Client: The target is an XRE family transcriptional regulator from Bacilli.

Target sequence: MTKNMNLREFVAKQIRHLRLKNGMTQEYLAEKADLGFNYIYRLENKQLNVKIETIEKIMQALEVDVNTFFNIENQNKGKEFVQLIEDIENLSKEKREPTIKALRILLKQIK

Starting minibinder: ESRMRRIMRAMLQHPPDEDNPELERLRAEFLAEMARIRAASGGGSSSSSAEELRAAYEAMERDRAEIRRLRSQ

Backbone model:
Amino acid sequence: MTKNMNLREFVAKQIRHLRLKNGMTQEYLAEKADLGFNYIYRLENKQLNVKIETIEKIMQALEVDVNTFFNIENQNKGKEFVQLIEDIENLSKEKREPTIKALRILLKQIK
Amino acid sequence: ESRMRRIMRAMLQHPPDEDNPELERLRAEFLAEMARIRAASGGGSSSSSAEELRAAYEAMERDRAEIRRLRSQ
Repeated sequence: MTKNMNLREFVAKQIRHLRLKNGMTQEYLAEKADLGFNYIYRLENKQLNVKIETIEKIMQALEVDVNTFFNIENQNKGKEFVQLIEDIENLSKEKREPTIKALRILLKQIK
Repeated sequence: ESRMRRIMRAMLQHPPDEDNPELERLRAEFLAEMARIRAASGGGSSSSSAEELRAAYEAMERDRAEIRRLRSQ
């Protein structure tokens, strides 16, 4: 099937995917996002027109940014690039910056 | 209703996939309060707030089962 998912369908599926990945029930996510009871249920069943502001609350509760929520970076990148970024992000904060600096130096040498 | 909502919020402070004696106590407390309100209303007509919380509780339990199923694979 090559049919593109509309935005409403994408948002509903992405929320379900990310919350289950994080071990969250619909009501647990709604509480963390400061939304009413059954809000995430209604959203996932496409019963709501959701404000952008509400999507931001949900992203904050899921602890993801816009790029991650909408898969923006992954659409233009290969599998190995995506995996590298994840590996860097999984480093402790103390190790992340020195590792990035070392990689940037390496890349400059290859050029 | 207010008490049901407070119990629900207390349950929601705990990760849903965690085995937790406090969470189990809170579930029992929620179910008891739900039964009390049902008995007080004559069993047939509850407030819309109580029905909302009942639906939320049932959805929580379905999601917990799904999460546990996914993690046992």

Consultant: All structures and binding outcomes here are computed, and none comes from a measurement.

Client: What do R5K and I67N do to the starting design?

Consultant: They are predicted to weaken binding, so the starting design remains the current lead. In its first helix, R5 rests against the target's F37, while I67 in the third helix lies over the target's L20, G23, M24 and T25. Polar asparagine may suit that patch poorly, but the variant has no reliable placement, and either replacement could be responsible.

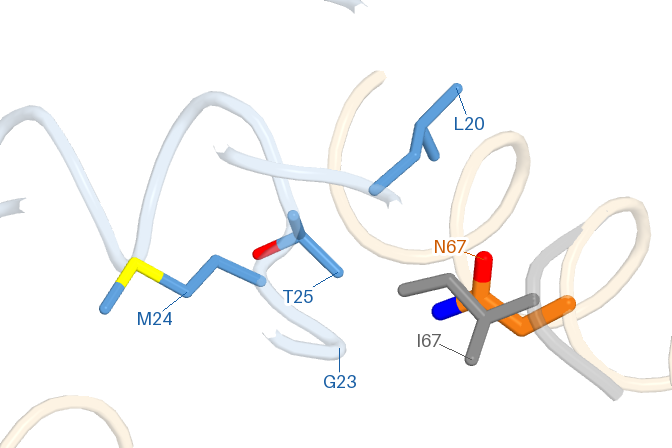
I67N near the target's L20, G23, M24 and T25, with the old side chain gray, the new one orange and target residues blue. Only one of the repeated predictions is pictured each time, with dashes for its possible hydrogen bonds; the text counts only contacts that most of the models share.

Client: How about L12A, A56L and D63Y?

Consultant: Predicted binding weakens, and the trio is dropped. The binder's L12 normally meets the target's E27 and E31, and its A56 meets E27 and F37. Its D63 forms a salt bridge with the target's R19, touches T25 and hydrogen-bonds to the Q26 backbone. Tyrosine removes that charge, though no dependable complex emerges to show what goes wrong.

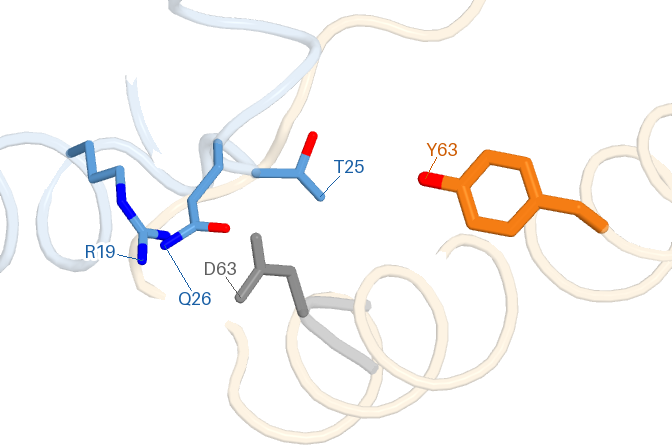
D63Y beside the target's R19, T25 and Q26.

Client: And D63E with R64L?

Consultant: This pair is predicted to weaken binding and is not kept. Glutamate retains the charge, but its extra length may spoil the fit to the target's R19 and Q26. The binder's R64 only grazes the target's T25. With the pose uncertain, that explanation is tentative.

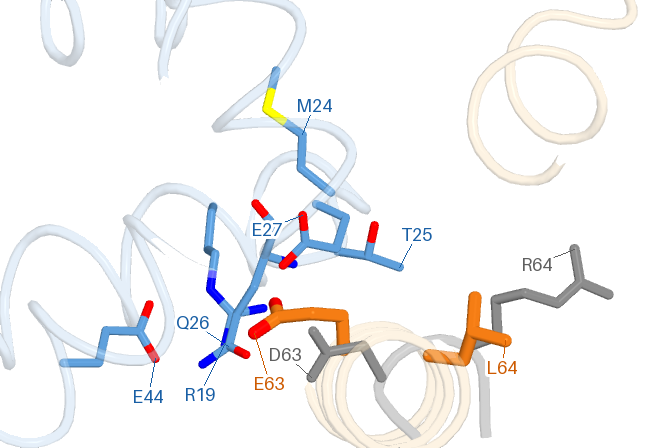
D63E and R64L with target residues including R19, T25 and Q26.

Client: What comes of R5H and M8F in the first helix?

Consultant: Together they are predicted to strengthen binding, giving a new current lead. H5 gives up arginine's contact with the target's F37, while F8 keeps methionine's and also reaches E27. An aromatic ring against F37 is a plausible source of the gain, though it is not tested alone. Elsewhere, the binder's D17 picks up the target's G23, and its A56 leaves E27.

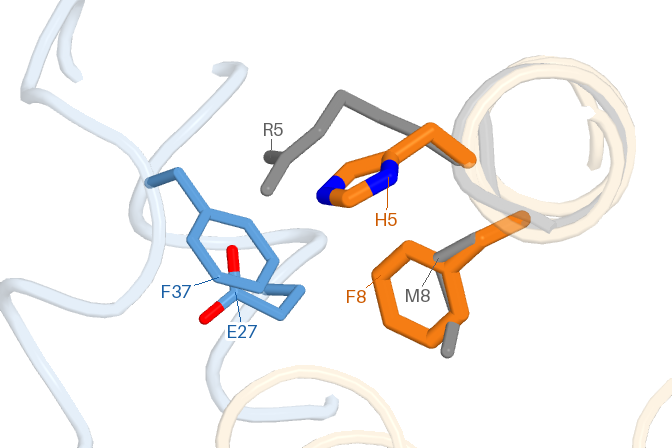
M8F and R5H with the target's E27 and F37.

Client: What about L12I and A55R?

Consultant: The predictions show stronger binding, and both join the current lead. Isoleucine keeps leucine's contact with the target's E27 and adds Y28. In the third helix, R55 reaches the target's Y41, where alanine had no steady partner. Either could help by covering a tyrosine ring. The binder's L70 also gains the target's L20, while its loop residues P16 and D17 lose contacts.

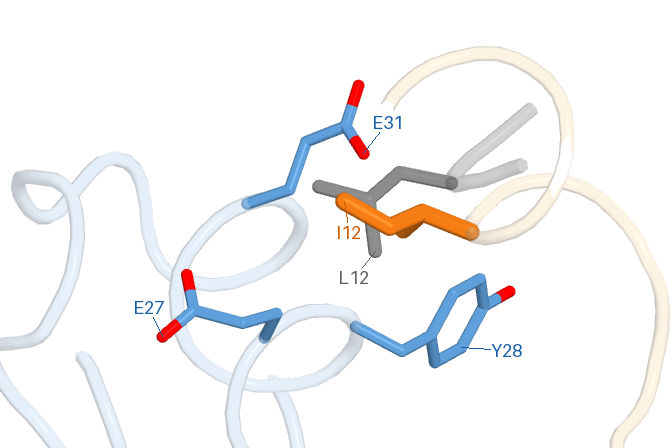
L12I beside the target's E27, Y28 and E31.

Client: Suppose the round is R55A, D63Y and R71Y?

Consultant: Binding is predicted to weaken sharply, so the current lead stays. The binder gives up the arginine lying against the target's Y41 and the aspartate paired with R19, whereas its R71 only brushes the target's N22 and G23. The first two losses seem likelier causes, but the variant cannot be placed with confidence.

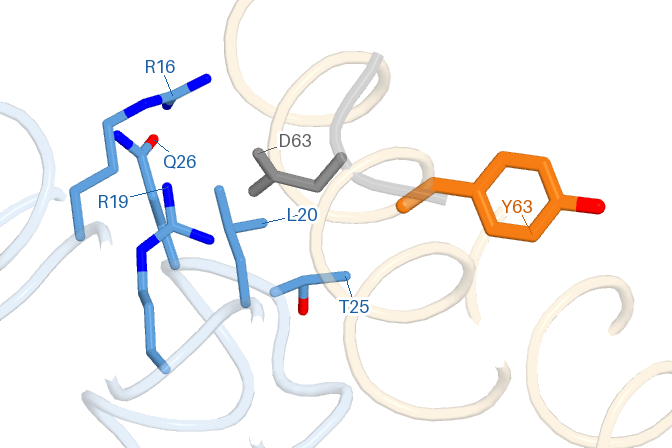
D63Y among the target's R16, R19, L20, T25 and Q26.

Client: What does I12V do alone?

Consultant: It is predicted to strengthen binding and is carried forward. Valine touches the target's E27 and Y28 just as isoleucine does. A smaller branched side chain appears sufficient here, but the contacts do not explain the gain.

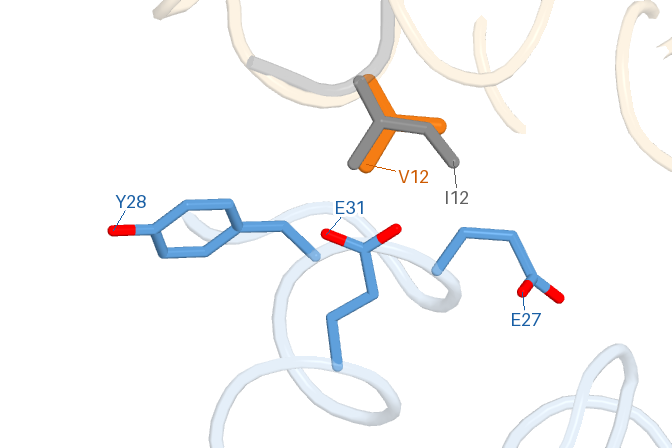
I12V beside the target's E27, Y28 and E31.

Client: And R55W?

Consultant: Weaker binding is predicted, so arginine stays. In the current lead, R55 lies against the target's Y41 and hydrogen-bonds to N38. Tryptophan preserves only the Y41 contact, which suggests that arginine's polar tip matters. A new contact between the binder's E52 and the target's F37 does not appear to compensate.

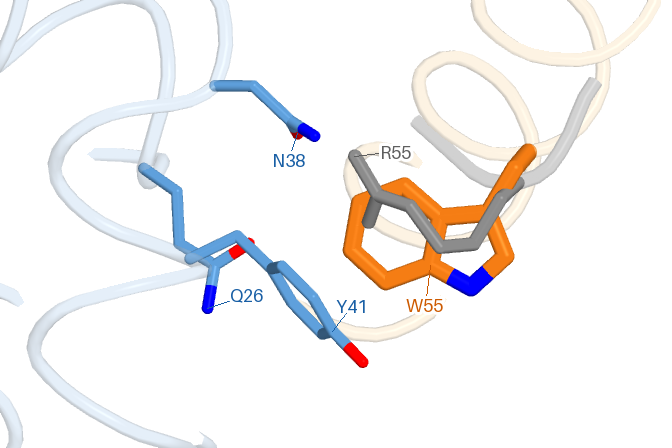
R55W near the target's Q26, N38 and Y41.

Client: How do E52N and D63L fare?

Consultant: They are predicted to weaken binding greatly and are discarded. The binder's E52 hardly meets the target's F37, but its D63 now forms salt bridges with both R16 and R19. Leucine can neither pair with those arginines nor hydrogen-bond to the target's Q26 backbone, making it the likelier cause, although no trustworthy pose emerges.

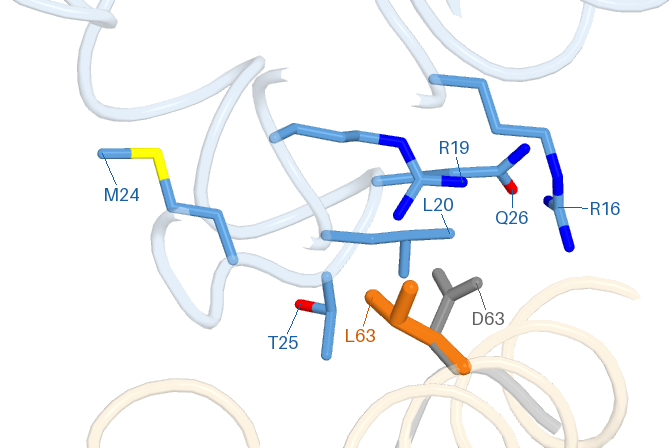
D63L with target residues including R16, R19 and Q26.

Client: What happens with E52L, A56Y and R64M?

Consultant: Predicted binding falls steeply, and none is kept. L52 has no steady partner. Y56 extends beyond alanine's contact with the target's F37 to reach Y41 and hydrogen-bond to N38, and M64 settles against the target's T25. The binder's P16 gains the target's Y28 and its A59 gains Y41, while its V12 loses Y28. These contacts do not explain the drop: touching more of the target need not mean fitting it better.

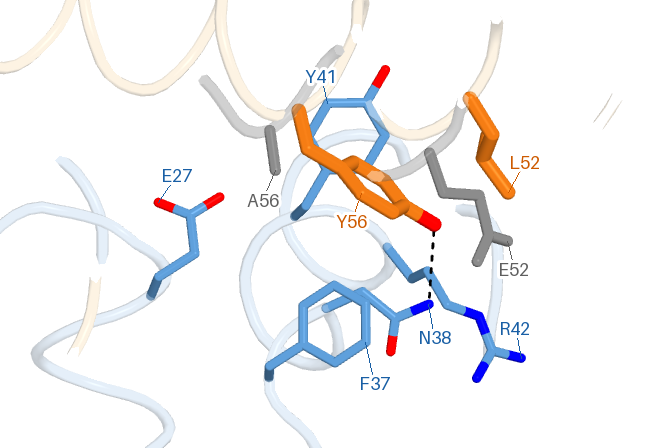
A56Y and E52L with target residues including F37, N38 and Y41.

Client: And E52Y with D63T?

Consultant: A large weakening of binding is predicted, leaving the current lead in place. Threonine can hydrogen-bond, but has no charge to offer the target's R16 and R19. Tyrosine also adds bulk near the target's F37, and the uncertain pose leaves both effects possible.

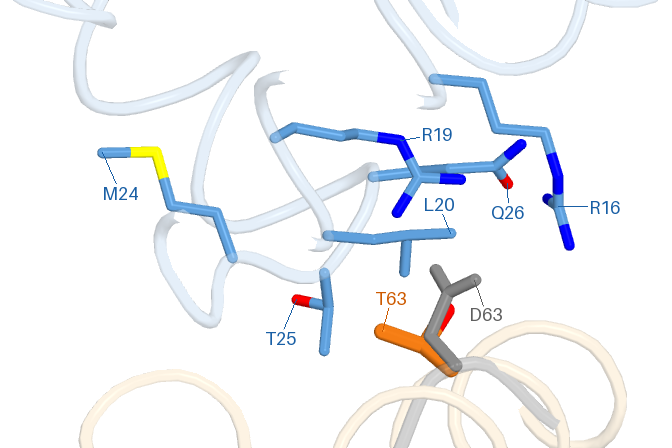
D63T with target residues including R16, R19 and Q26.

Client: What about I67M and L70H, late in the third helix?

Consultant: The pair is predicted to weaken binding severely and is set aside. The binder's I67 covers the target's L20, G23 and M24, with its L70 at the edge of L20. Flexible methionine and more polar histidine may cover this patch less snugly, though there is no reliable structure to check.

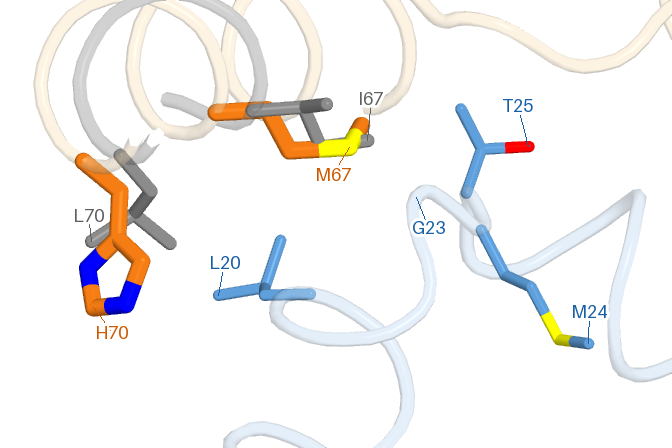
I67M and L70H near the target's L20, G23, M24 and T25.

Client: How does F8V with D63N turn out?

Consultant: Binding is expected to be much weaker, so neither stays. Valine removes the ring that meets the target's E27 and F37. Asparagine keeps aspartate's shape but loses the charge that attracts the target's R16 and R19. Either might account for the variant finding no convincing position.

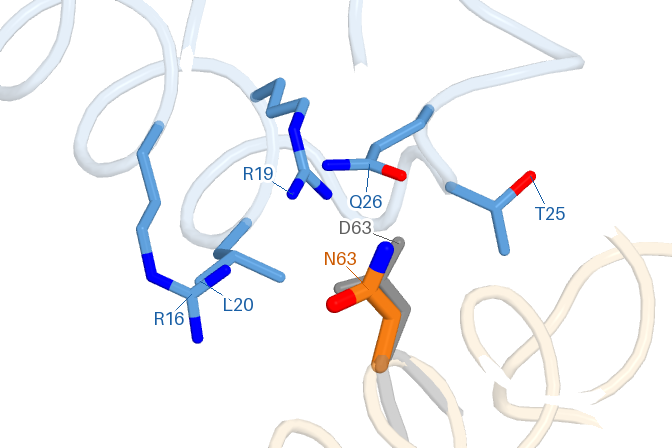
D63N among the target's R16, R19, L20, T25 and Q26.

Client: What does R55A do by itself?

Consultant: It is predicted to weaken binding, and R55 is retained. Alanine loses both the hydrogen bond to the target's N38 and the contact with Y41. As a lone replacement, it shows that arginine contributes to the modelled binding.

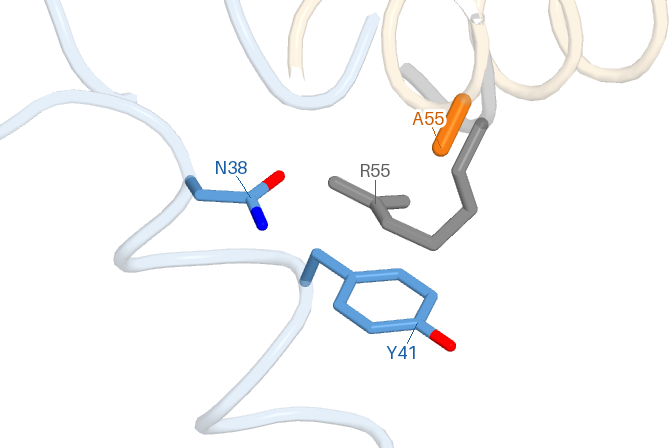
R55A beside the target's N38 and Y41.

Client: And Q13K with D63W?

Consultant: Predicted binding weakens drastically, and the current lead is unchanged. The binder's loop residue Q13 hydrogen-bonds to the target's E31, which lysine could in principle also engage. Bulky, uncharged tryptophan beside the target's R16 and R19 looks more disruptive, but the complex is too uncertain to confirm it.

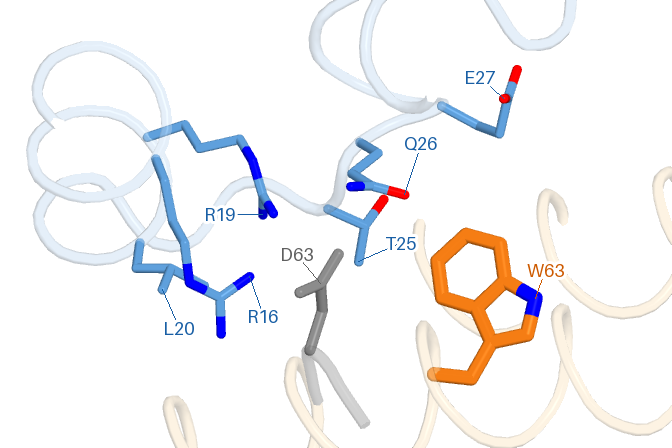
D63W with target residues including R16, R19 and Q26.

Client: What follows from V12I, Q13P and H14F?

Consultant: They are predicted to strengthen binding, and all three enter the current lead. I12 meets the target's E27 and Y28, as valine does. P13 gives up the hydrogen bond to the target's E31 and only skims Y28, while position 14 has no steady contact before or after. The contacts leave the gain unexplained. Since valine beats isoleucine in the earlier direct comparison, the loop replacements may be responsible, perhaps through proline's stiffness.

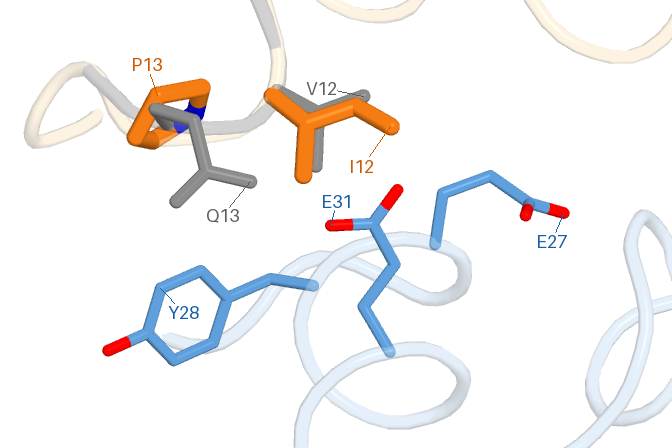
V12I and Q13P near the target's E27, Y28 and E31.

Client: What about D63Q alone?

Consultant: It is predicted to weaken binding greatly, so aspartate stays. Longer, neutral glutamine cannot reproduce the salt bridges to the target's R16 and R19, and no credible pose remains. Here the loss belongs to position 63 alone. Together with the earlier glutamate variant, it suggests that both charge and short reach matter.

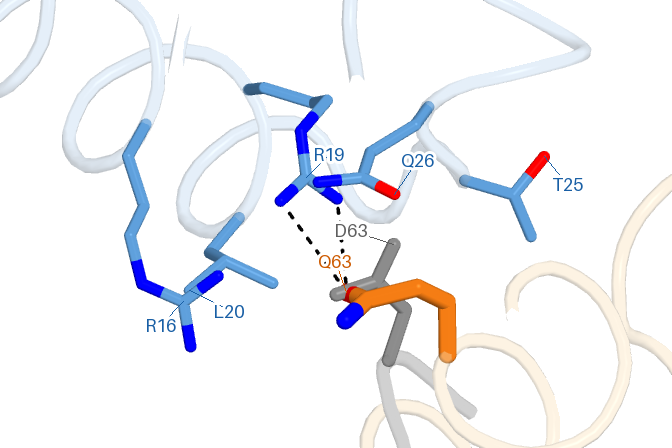
D63Q among the target's R16, R19, L20, T25 and Q26.

Client: And I12F with L53F?

Consultant: Much weaker binding is predicted, and both are dropped. F12 keeps the target's E27 but trades Y28 for E31, while F53 touches the target's F37 as leucine does. Losing Y28 may matter, or either ring may be too bulky.

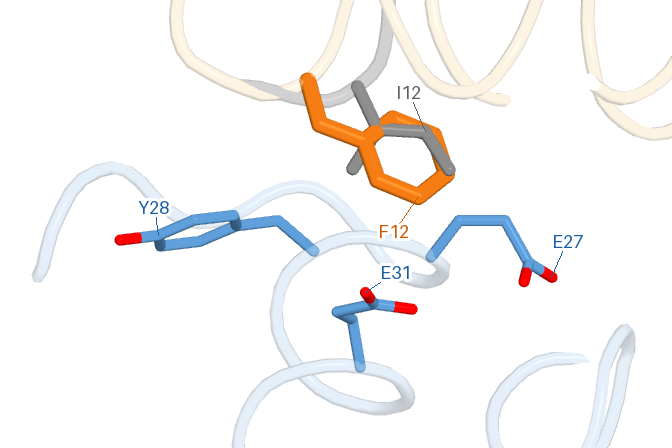
I12F beside the target's E27, Y28 and E31.

Client: Which design comes out best overall?

Consultant: The one carrying R5H, M8F, L12I, Q13P, H14F and A55R. It is predicted to bind far more strongly than the starting design, with a confidently modelled interface.

Final sequence: ESRMHRIFRAMIPFPPDEDNPELERLRAEFLAEMARIRAASGGGSSSSSAEELRRAYEAMERDRAEIRRLRSQ

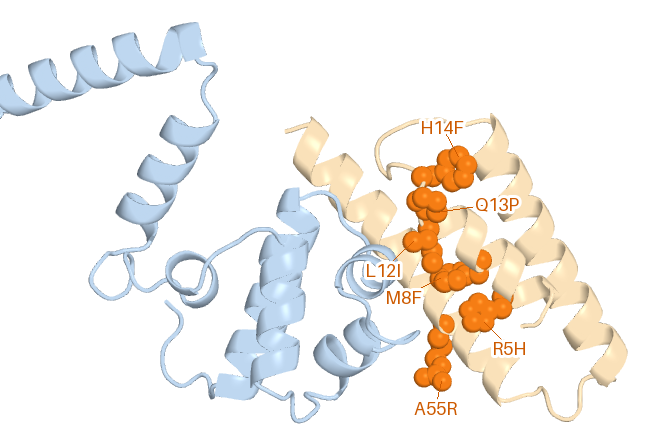
The final complex, with the target pale blue, the binder pale orange and side chains that differ from the start as orange spheres.

Client: So what does this target want from a binder?

Consultant: The predictions most clearly favor aspartate at binder position 63, pairing with the target's R16 and R19, touching L20 and T25, and hydrogen-bonding to the Q26 backbone. Nearby, they favor the binder's I67 over the target's L20, G23 and M24, with its E66 also against L20.

Around the target's F37, the favored arrangement is an aromatic residue at binder position 8, leucine at 53 and small alanine at 56. Position 12 suits a compact branched residue, isoleucine or valine, against the target's E27 and Y28. Arginine at 55 outperforms alanine and tryptophan, although its contacts with the target's N38 and Y41 are not among the steady ones in the final model.

Above all, the predictions argue against replacing the binder's D63. They also discourage added bulk at 53 and 56, phenylalanine or alanine at 12, and changes to I67, though those warnings rest on combined replacements.